# A minibinder against a fungal pathogen-related protein

The target was a pathogen-related protein from Dikarya, possibly just one domain of it. Its site comprised a helix rich in aromatic and aliphatic side chains, the loop that follows, and parts of more distant segments. No binding was measured: all structures and outcomes described here were computed.

Target sequence: MSFPDYMLDPNAVLKDSKHPSSSCTWLYINLYFASLDAQWRYKAAPNYTNTNRVFEETKSTNWGEGKLELLVQNLVKNWEKEASYKIDAKEWRTISQDKYEFRLNGGPASNANDMLRIGTYNASIGEHGVKGVYETKEMDFHSSHKLFKGVMKTFNWEVVELIGGPPKVAIKWRHWGVMSGNYRAKLSSGRTVRAKATGKLIEVFGMTTAEVNDKFQVTSLETFWEPDQMFRQLVEGGLEDFEEGLDVGEKVEAIEPEEGAGSAAPGATCPIGLNRSSKL

The starting binder had 89 residues and met the site with two helices and their connecting loop. Mutations were made in the current lead, the best design up to that point.

Starting sequence: SEVKAMKIDLEESIAKTAAVLAKVPRTHSKLENLQYLSDKEEKQTEKRMDRLLAKFKKSYRKTKKKYDEYMVEKAKFLANGGTEAELAN

Predicted complex (target, then binder):
């Protein structure tokens, strides 16, 4: 049985945009142009280099090659990248185009277009949010993703324990990051609430059931967790009402893209014979 | 030779396309870090990204055309007894 690349490589769906440290300028240009056909939310595939480095440095498990835990971990990591950054659900390779549903805590099913409309974070937090802290109905895909991707620059996920096997598994997971950016959310009152970045570890646990078809495309995901788990940690240093325009914010040191993410060295030799050294 | 001139022209076109592409990663990084941008800055950065990508795509297509034409003529040249050394700069 051969597995799709997104079960063998946690960054497989980013592969076209993970520009090689190629010595061939023309090859690099072609690969980058090809990556633009993926219709990424921000015009090119996102850079996970720092997230991947922090994952390896801070993960609590070390699943060996070929372990089901690693295969499932890679699948879910690729799904998250597609749900977060591919604007057309038809391009999501990790899901079945015929049958895909996401559920939270026994609630109603969302299809991929529902998740794009309401936001994948919102689908995972739930319709009612967390009172006084996060009102899901006041947020859309853009605002929720801006909030959560900004609050924790390297929000990582790992399989802690796996129960069952293909085609259906139950996953105990750990989701963690450092609160490096300010939390900001708009409430139905019209006021904004803010919690300043604490620099502390945010760590949450939950369970997800996952089912795949014969092609290892996700047909069902249901997540069981308490979203308040996360929000309690985010607001640990205090939650205050805040008028827009008065918040100067604490800046997180920007994580610059790695050189390989779009900074190939031009002028290198090309295996197709075009980029040979100039002898003029 | 005419094929060698095409090779030089292609190499120049590749360099121009690479120069345009080199500007893209910084703008992309800004878009990924939305929490540091006001709404106005976000729209400006999106417009800049659109302009850079349009310029890159245009330059790429021009270079791809030159590459395809060169590869056809190179193949004919080699088939007719030419050598790679004759095309070297």
């Amino acid at each position: 049985m051969s597995f799709p690349d997104y079960m063998l490589d946690p960054n497989a769906v980013l592969k076209d945009s993970k520009h090689p440290s190629s010595s061939c300028t023309w090859l690099y240009i072609n690969l980058y142009f090809a990556s633009l056909d993926a219709q990424w939310r921000y015009k090119a595939a996102p850079n996970y280099t720092n997230t991947n480095r922090v994952f390896e440095e801070t993960k609590s498990t070390n699943w060996g090659e070929g372990k089901l835990e690693l295969l499932v971990q890679n699948l879910v990591k690729n799904w998250e990248k597609e749900a977060s950054y591919k604007i057309d659900a038809k391009e999501w390779r990790t899901i079945s185009q015929d049958k895909y549903e996401f559920r939270l805590n026994g609630g109603p099913a969302s299809n991929a277009n529902d998740m794009l409309r309401i936001g994948t974070y919102n689908a995972s937090i739930g319709e009612h949010g967390v009172k006084g802290v996060y009102e899901t109905k006041e947020m859309d895909f853009h605002s929720s993703h801006k909030l959560f991707k900004g609050v924790m620059k390297t929000f990582n996920w790992e399989v802690v324990e796996l129960i069952g096997g293909p085609p259906k598994v139950a996953i105990k997971w750990r989701h963690w990051g450092v609160m490096s950016g300010n939390y900001r959310a708009k409430l139905s009152s019209g006021r904004t609430v803010r919690a300043k970045a604490t620099g502390k570890l945010i760590e949450v646990f939950g369970m997800t059931t996952a089912e795949v078809n014969d092609k290892f495309q996700v047909t069902s995901l249901e997540t069981f967790w308490e979203p308040d788990q996360m929000f309690r940690q985010l607001v640990e240093g205090g939650l205050e009402d805040f008028e827009e325009g008065l918040d100067v914010g604490e800046k997180v040191e920007a994580i610059e893209p790695e050189e390989g993410a779009g900074s190939a060295a031009p002028g290198a030799t090309c295996p197709i014979g075009l980029n040979r050294s100039s002898k003029l | 030779s005419e094929v060698k001139a095409m090779k030089i022209d292609l190499e120049e076109s590749i360099a121009k396309t690479a120069a345009v592409l080199a500007k893209v990663p910084r703008t992309h990084s800004k878009l990924e870090n939305l929490q540091y941008l006001s709404d106005k800055e976000e729209k400006q950065t999106e417009k800049r990204m659109d302009r850079l990508l349009a310029k890159f795509k245009k330059s790429y297509r021009k270079t791809k055309k030159k590459y395809d034409e060169y590869m056809v003529e190179k193949a004919k040249f080699l088939a007719n007894g030419g050598t790679e050394a004759e095309l070297a700069n």

Design 1. Proline in place of Leu21, tryptophan in place of Phe56 and histidine in place of Tyr67, versus the starting binder: a large predicted advantage to the starting binder. No reliable complex emerged. Binder Leu21 and Phe56 had both covered the target's Ile29 and Tyr32, while Tyr67 had rested against its Trp26. Proline may have disrupted the first helix, but the three mutations were not tested separately.

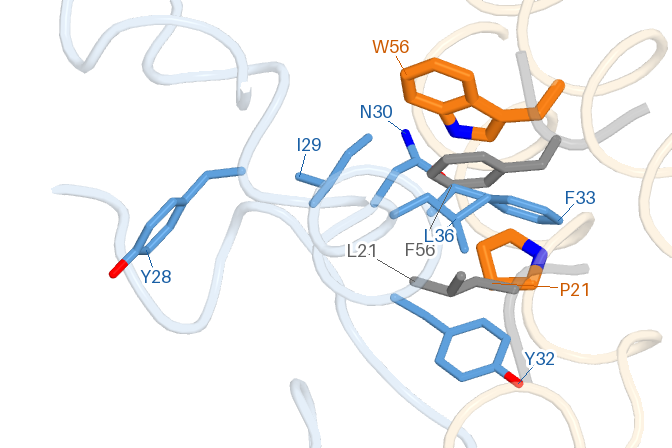
Tryptophan in place of Phe56 and proline in place of Leu21 near target Tyr28, Ile29, Tyr32 and Phe33, with old side chains gray, new ones orange and target residues blue. Each close-up shows one of several predicted models, with close polar atoms joined by dashes; some don't hold up in repeat predictions, and the text doesn't count them.

Design 2. The variant with methionine in place of Tyr60 was assessed next, and its predicted binding was far weaker than the current lead's. The model could not place it with confidence. The tyrosine had lain against the target's Trp26, Ile29 and Phe33 and hydrogen-bonded to its Asn30. Methionine offers neither a flat ring nor a hydroxyl, and either loss could have mattered.

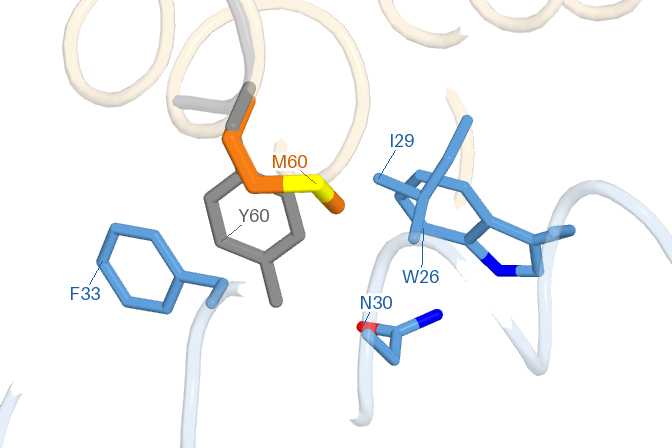
Methionine in place of Tyr60, overlaid on the earlier pose beside target Trp26, Ile29, Asn30 and Phe33.

Design 3. Judged against the current lead, glutamine in place of Asp50, aspartate in place of Glu84 and tryptophan in place of Asn89 conferred greatly diminished predicted binding. The binding arrangement was again uncertain. Binder Asp50 had formed a salt bridge with target Lys43, which neutral glutamine cannot do. Near the binder's end, Asn89 had touched target Ser278 and Glu84 had no regular partner. The lost charge was a plausible but unisolated cause.

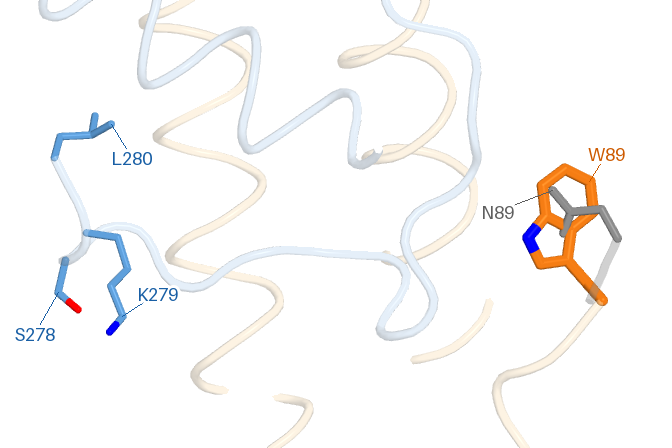
Tryptophan in place of Asn89 near target Ser278, Lys279 and Leu280.

Design 4. With tyrosine in place of Gln35, the target was predicted to find the binder a much tighter partner. In the connecting loop, glutamine had touched only target Gly150. Tyrosine kept that contact, reached the target's Asn182 and Arg184, and hydrogen-bonded to the Asn182 backbone. Its broad, polar-tipped ring probably covered this surface more fully. This design became the current lead.

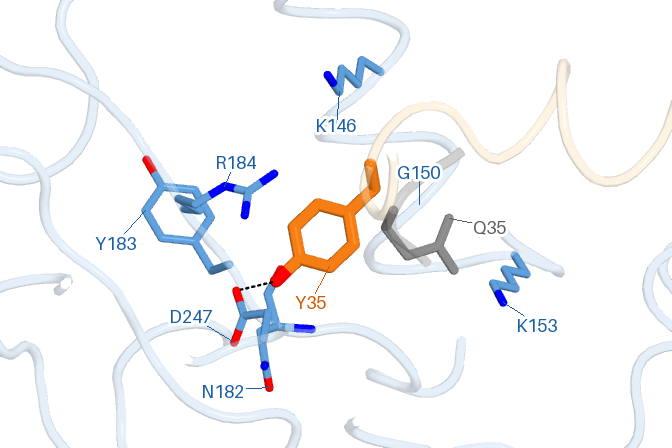
Tyrosine in place of Gln35 near target Gly150, Asn182 and Arg184.

Design 5. Binding was modelled for histidine in place of Ala18, tryptophan in place of Tyr67 and tyrosine in place of Glu84, which together hurt it. Binder His18 reached target Thr25 and Pro266, while Tyr84 found no lasting contact. Binder Trp67 stayed on target Trp26 but exchanged Ile272 for Leu280. These contacts did not clearly explain the decline, and the mutations were dropped.

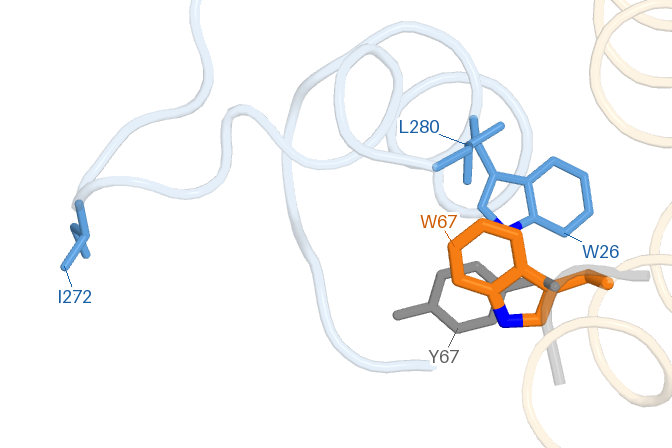
Tryptophan in place of Tyr67 with target Trp26, Ile272 and Leu280.

Design 6. Aspartate in place of Glu42, isoleucine in place of Leu53 and leucine in place of Lys57, versus the current lead: a large predicted advantage to the lead. The shorter acid traded a hydrogen bond to target His142 for a salt bridge with target Lys146. Binder Ile53 lost target Leu36, whereas Leu57 preserved the lysine's contacts with target Phe33 and Leu36. Even conservative changes in length and branching may therefore have spoiled the second helix's fit.

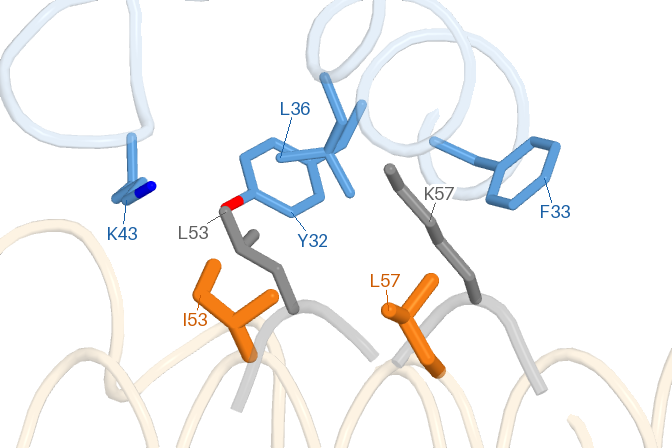
Isoleucine in place of Leu53 and leucine in place of Lys57 beside target Phe33, Leu36 and Lys43.

Design 7. The next variant carried asparagine in place of His28, glutamine in place of Glu32 and phenylalanine in place of Tyr35, and its computed binding was far weaker than the current lead's. The binder shifted. Its His28 had packed against target Tyr42 and hydrogen-bonded to the backbone of target Ala44, but asparagine only grazed them. Binder Gln32 retained target Pro46 and lost Tyr42. Lacking a hydroxyl, binder Phe35 left target Asn182 for His145, Lys146 and Lys149. No single loss could be blamed.

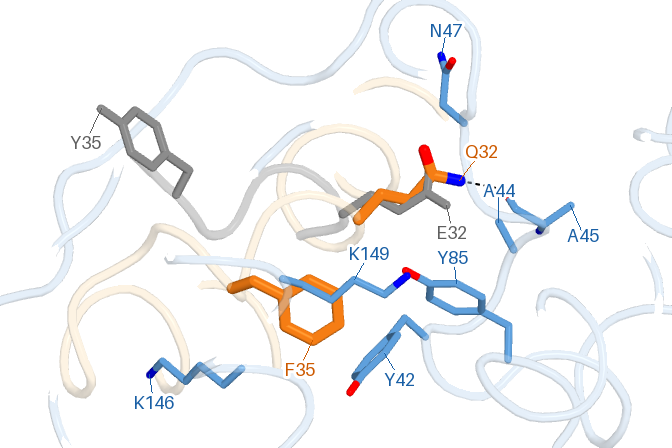
Phenylalanine in place of Tyr35 and glutamine in place of Glu32 near target Tyr42, Lys146 and Lys149, with the old binder overlaid on the new pose.

Design 8. Relative to the current lead, aspartate in place of Glu32 conferred sharply diminished predicted binding. Glutamate, on the first helix, had lain against target Tyr42 and Pro46, whereas aspartate merely brushed target Asn47. The binder moved, its His28 losing target Tyr42 and its Tyr35 losing target Asn182. Because the charge was unchanged, a negative charge alone appeared insufficient without glutamate's reach.

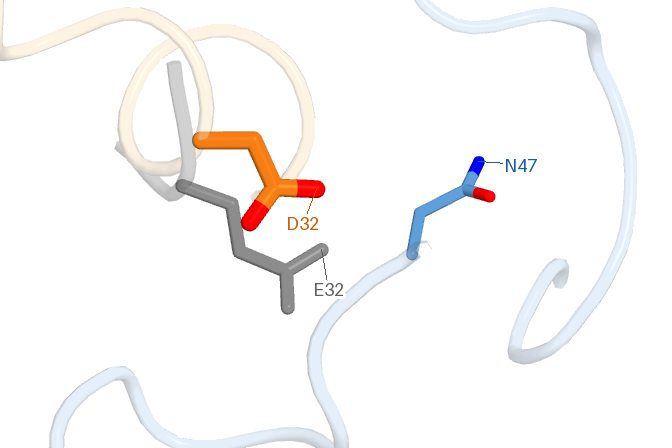
Aspartate in place of Glu32 near target Asn47, with the old binder overlaid on the new pose.

Design 9. With valine in place of Thr17 and glutamate in place of Pro25, the target was expected to find the binder a tighter partner. Valine kept threonine's contact with target Ile29, offering it a wholly nonpolar surface. Proline had hardly touched the target, but glutamate lay against its Tyr28 and Tyr32 and hydrogen-bonded to Tyr28. Removing proline may also have steadied the first helix. Both mutations entered the current lead, their separate contributions unknown.

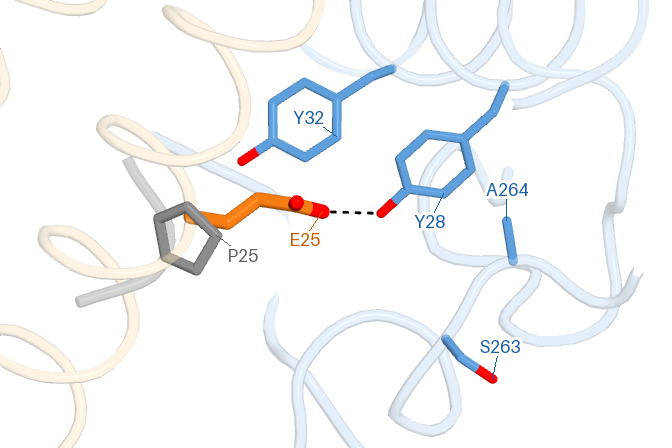
Glutamate in place of Pro25 beside target Tyr28 and Tyr32.

Design 10. Binding was computed for lysine in place of Glu32 and glutamate in place of Arg61, which hurt it severely. Binder Lys32 lost glutamate's packing against target Pro46 and its hydrogen bond to the target's Asn47 backbone. Binder Glu61 gave up arginine's contact with target Phe33. The binder shifted, and its His28 lost the bond to target Ala44. Either charge reversal could have contributed, and neither was kept.

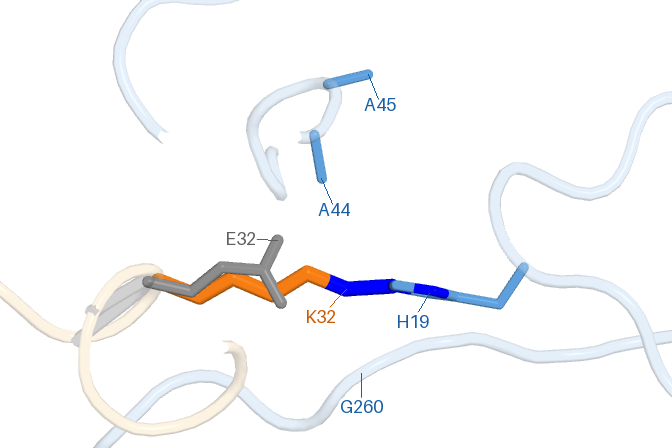
Lysine in place of Glu32 near target His19, Ala44 and Ala45, with the old binder overlaid on the new pose.

Design 11. Arginine in place of Lys74, versus the current lead: predicted advantage to the lead. Neither side chain, late in the second helix, made persistent contact with the target. Binder Leu53 lost its contact with target Lys43, but this distant change offered no clear explanation.

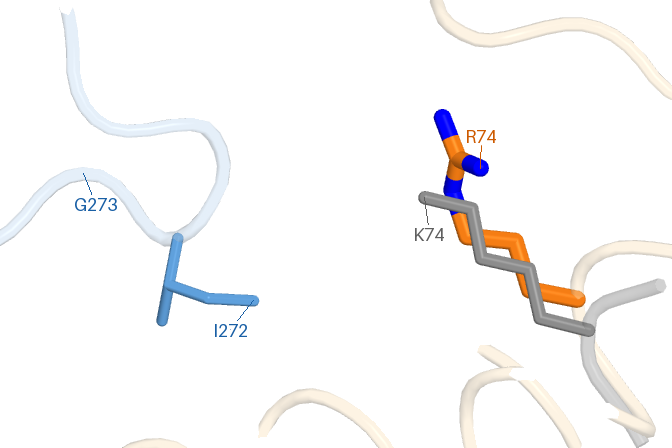
Arginine in place of Lys74 with target Ile272 and Gly273.

Design 12. The variant with phenylalanine in place of Ala22, glycine in place of Leu34 and phenylalanine in place of Glu46 was assessed, and its predicted binding was stronger than the current lead's. Binder Glu46 had touched only target Lys43; phenylalanine added target Tyr42, plausibly a good partner for an aromatic ring. Binder Gly34 surrendered leucine's packing against target Tyr42 and Lys146, and Phe22 made no consistent contact. As the binder shifted, its Glu32 regained target Tyr42 and its Tyr35 left target Asn182, so that hydrogen bond seemed dispensable here. All three mutations were carried forward.

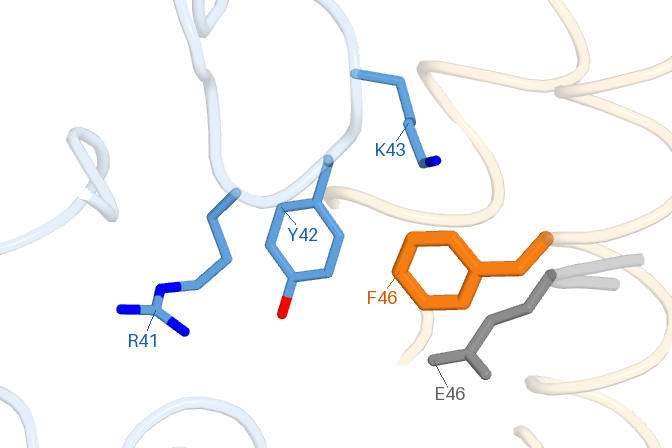
Phenylalanine in place of Glu46 beside target Arg41, Tyr42 and Lys43.

Design 13. Judged against the current lead, isoleucine in place of Ala15, isoleucine in place of His28 and glutamate in place of Met49 conferred much diminished predicted binding. Binder Ile15 scarcely reached target Leu274. Binder Ile28 could not reproduce histidine's bond to the target's Ala44 backbone, and Glu49, despite its complementary charge, only skimmed target Lys43, against which methionine had packed. A loosened hold on this target loop was the likely explanation.

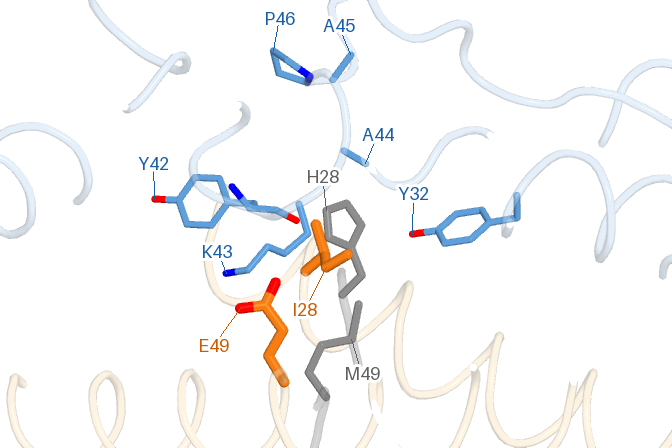
Isoleucine in place of His28 and glutamate in place of Met49 near target Tyr42, Lys43 and Ala44.

Design 14. With tyrosine in place of Glu32, arginine in place of Lys64 and arginine in place of Tyr70, the target was predicted to find the binder a far looser partner. The new tyrosine kept none of glutamate's contacts with target Tyr42, Pro46 and Asn47, and the binder moved. Its Arg64 stayed on target Trp26 and added a hydrogen bond to target Asn30, while position 70 remained unengaged. The loss of glutamate was a likely, though unproven, cause.

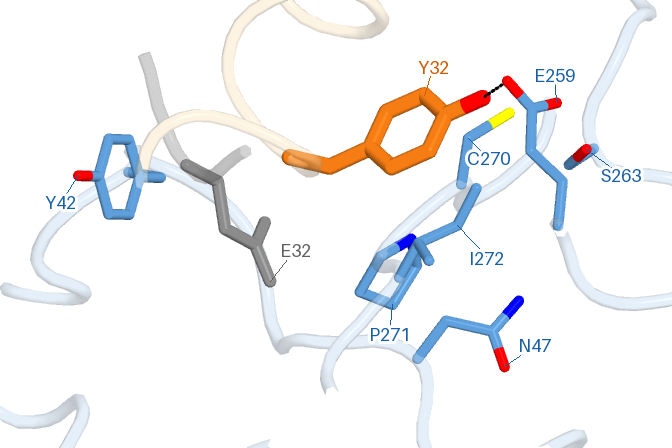
Tyrosine in place of Glu32 with target Tyr42 and Asn47.

Design 12 was the best overall, with a confidently modelled interface and predicted binding far stronger than that of the starting binder. It had acquired Val17, Phe22, Glu25, Gly34, Tyr35 and Phe46.

Final sequence: SEVKAMKIDLEESIAKVAAVLFKVERTHSKLENGYYLSDKEEKQTFKRMDRLLAKFKKSYRKTKKKYDEYMVEKAKFLANGGTEAELAN

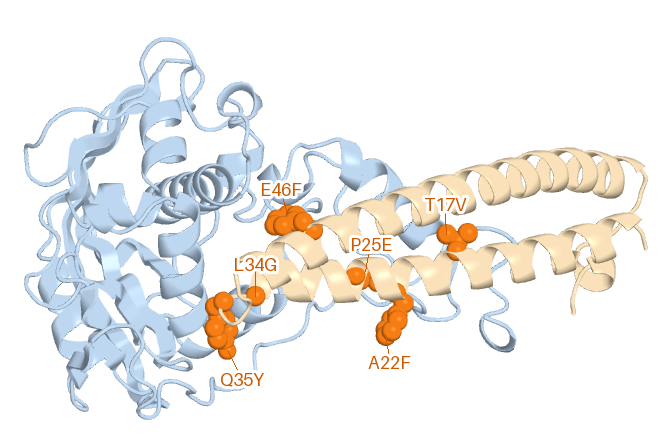
The final complex, with the target pale blue, the binder pale orange and side chains that differ from the start as orange spheres.

The predictions favored a binder that covered the target's helix from Trp26 to Leu36 with nonpolar and aromatic side chains: Val17, Leu21, Leu53, Phe56, Tyr60 and Tyr67, with Glu25 bonding to target Tyr28 alongside. Against the target loop from Tyr42 to Asn47, they favored the binder's hydrogen-bonding His28 and Glu32, nonpolar Phe46 and Met49, and acidic Asp50. Binder Tyr35 suited the surface around target Gly150. Single mutations gave the clearest support to tyrosine at positions 35 and 60 and glutamate at 32; the other preferences rested on grouped mutations and contacts. The predictions argued against replacing binder Glu32, His28 or Tyr60, and against assuming that a chemically similar side chain would serve equally well.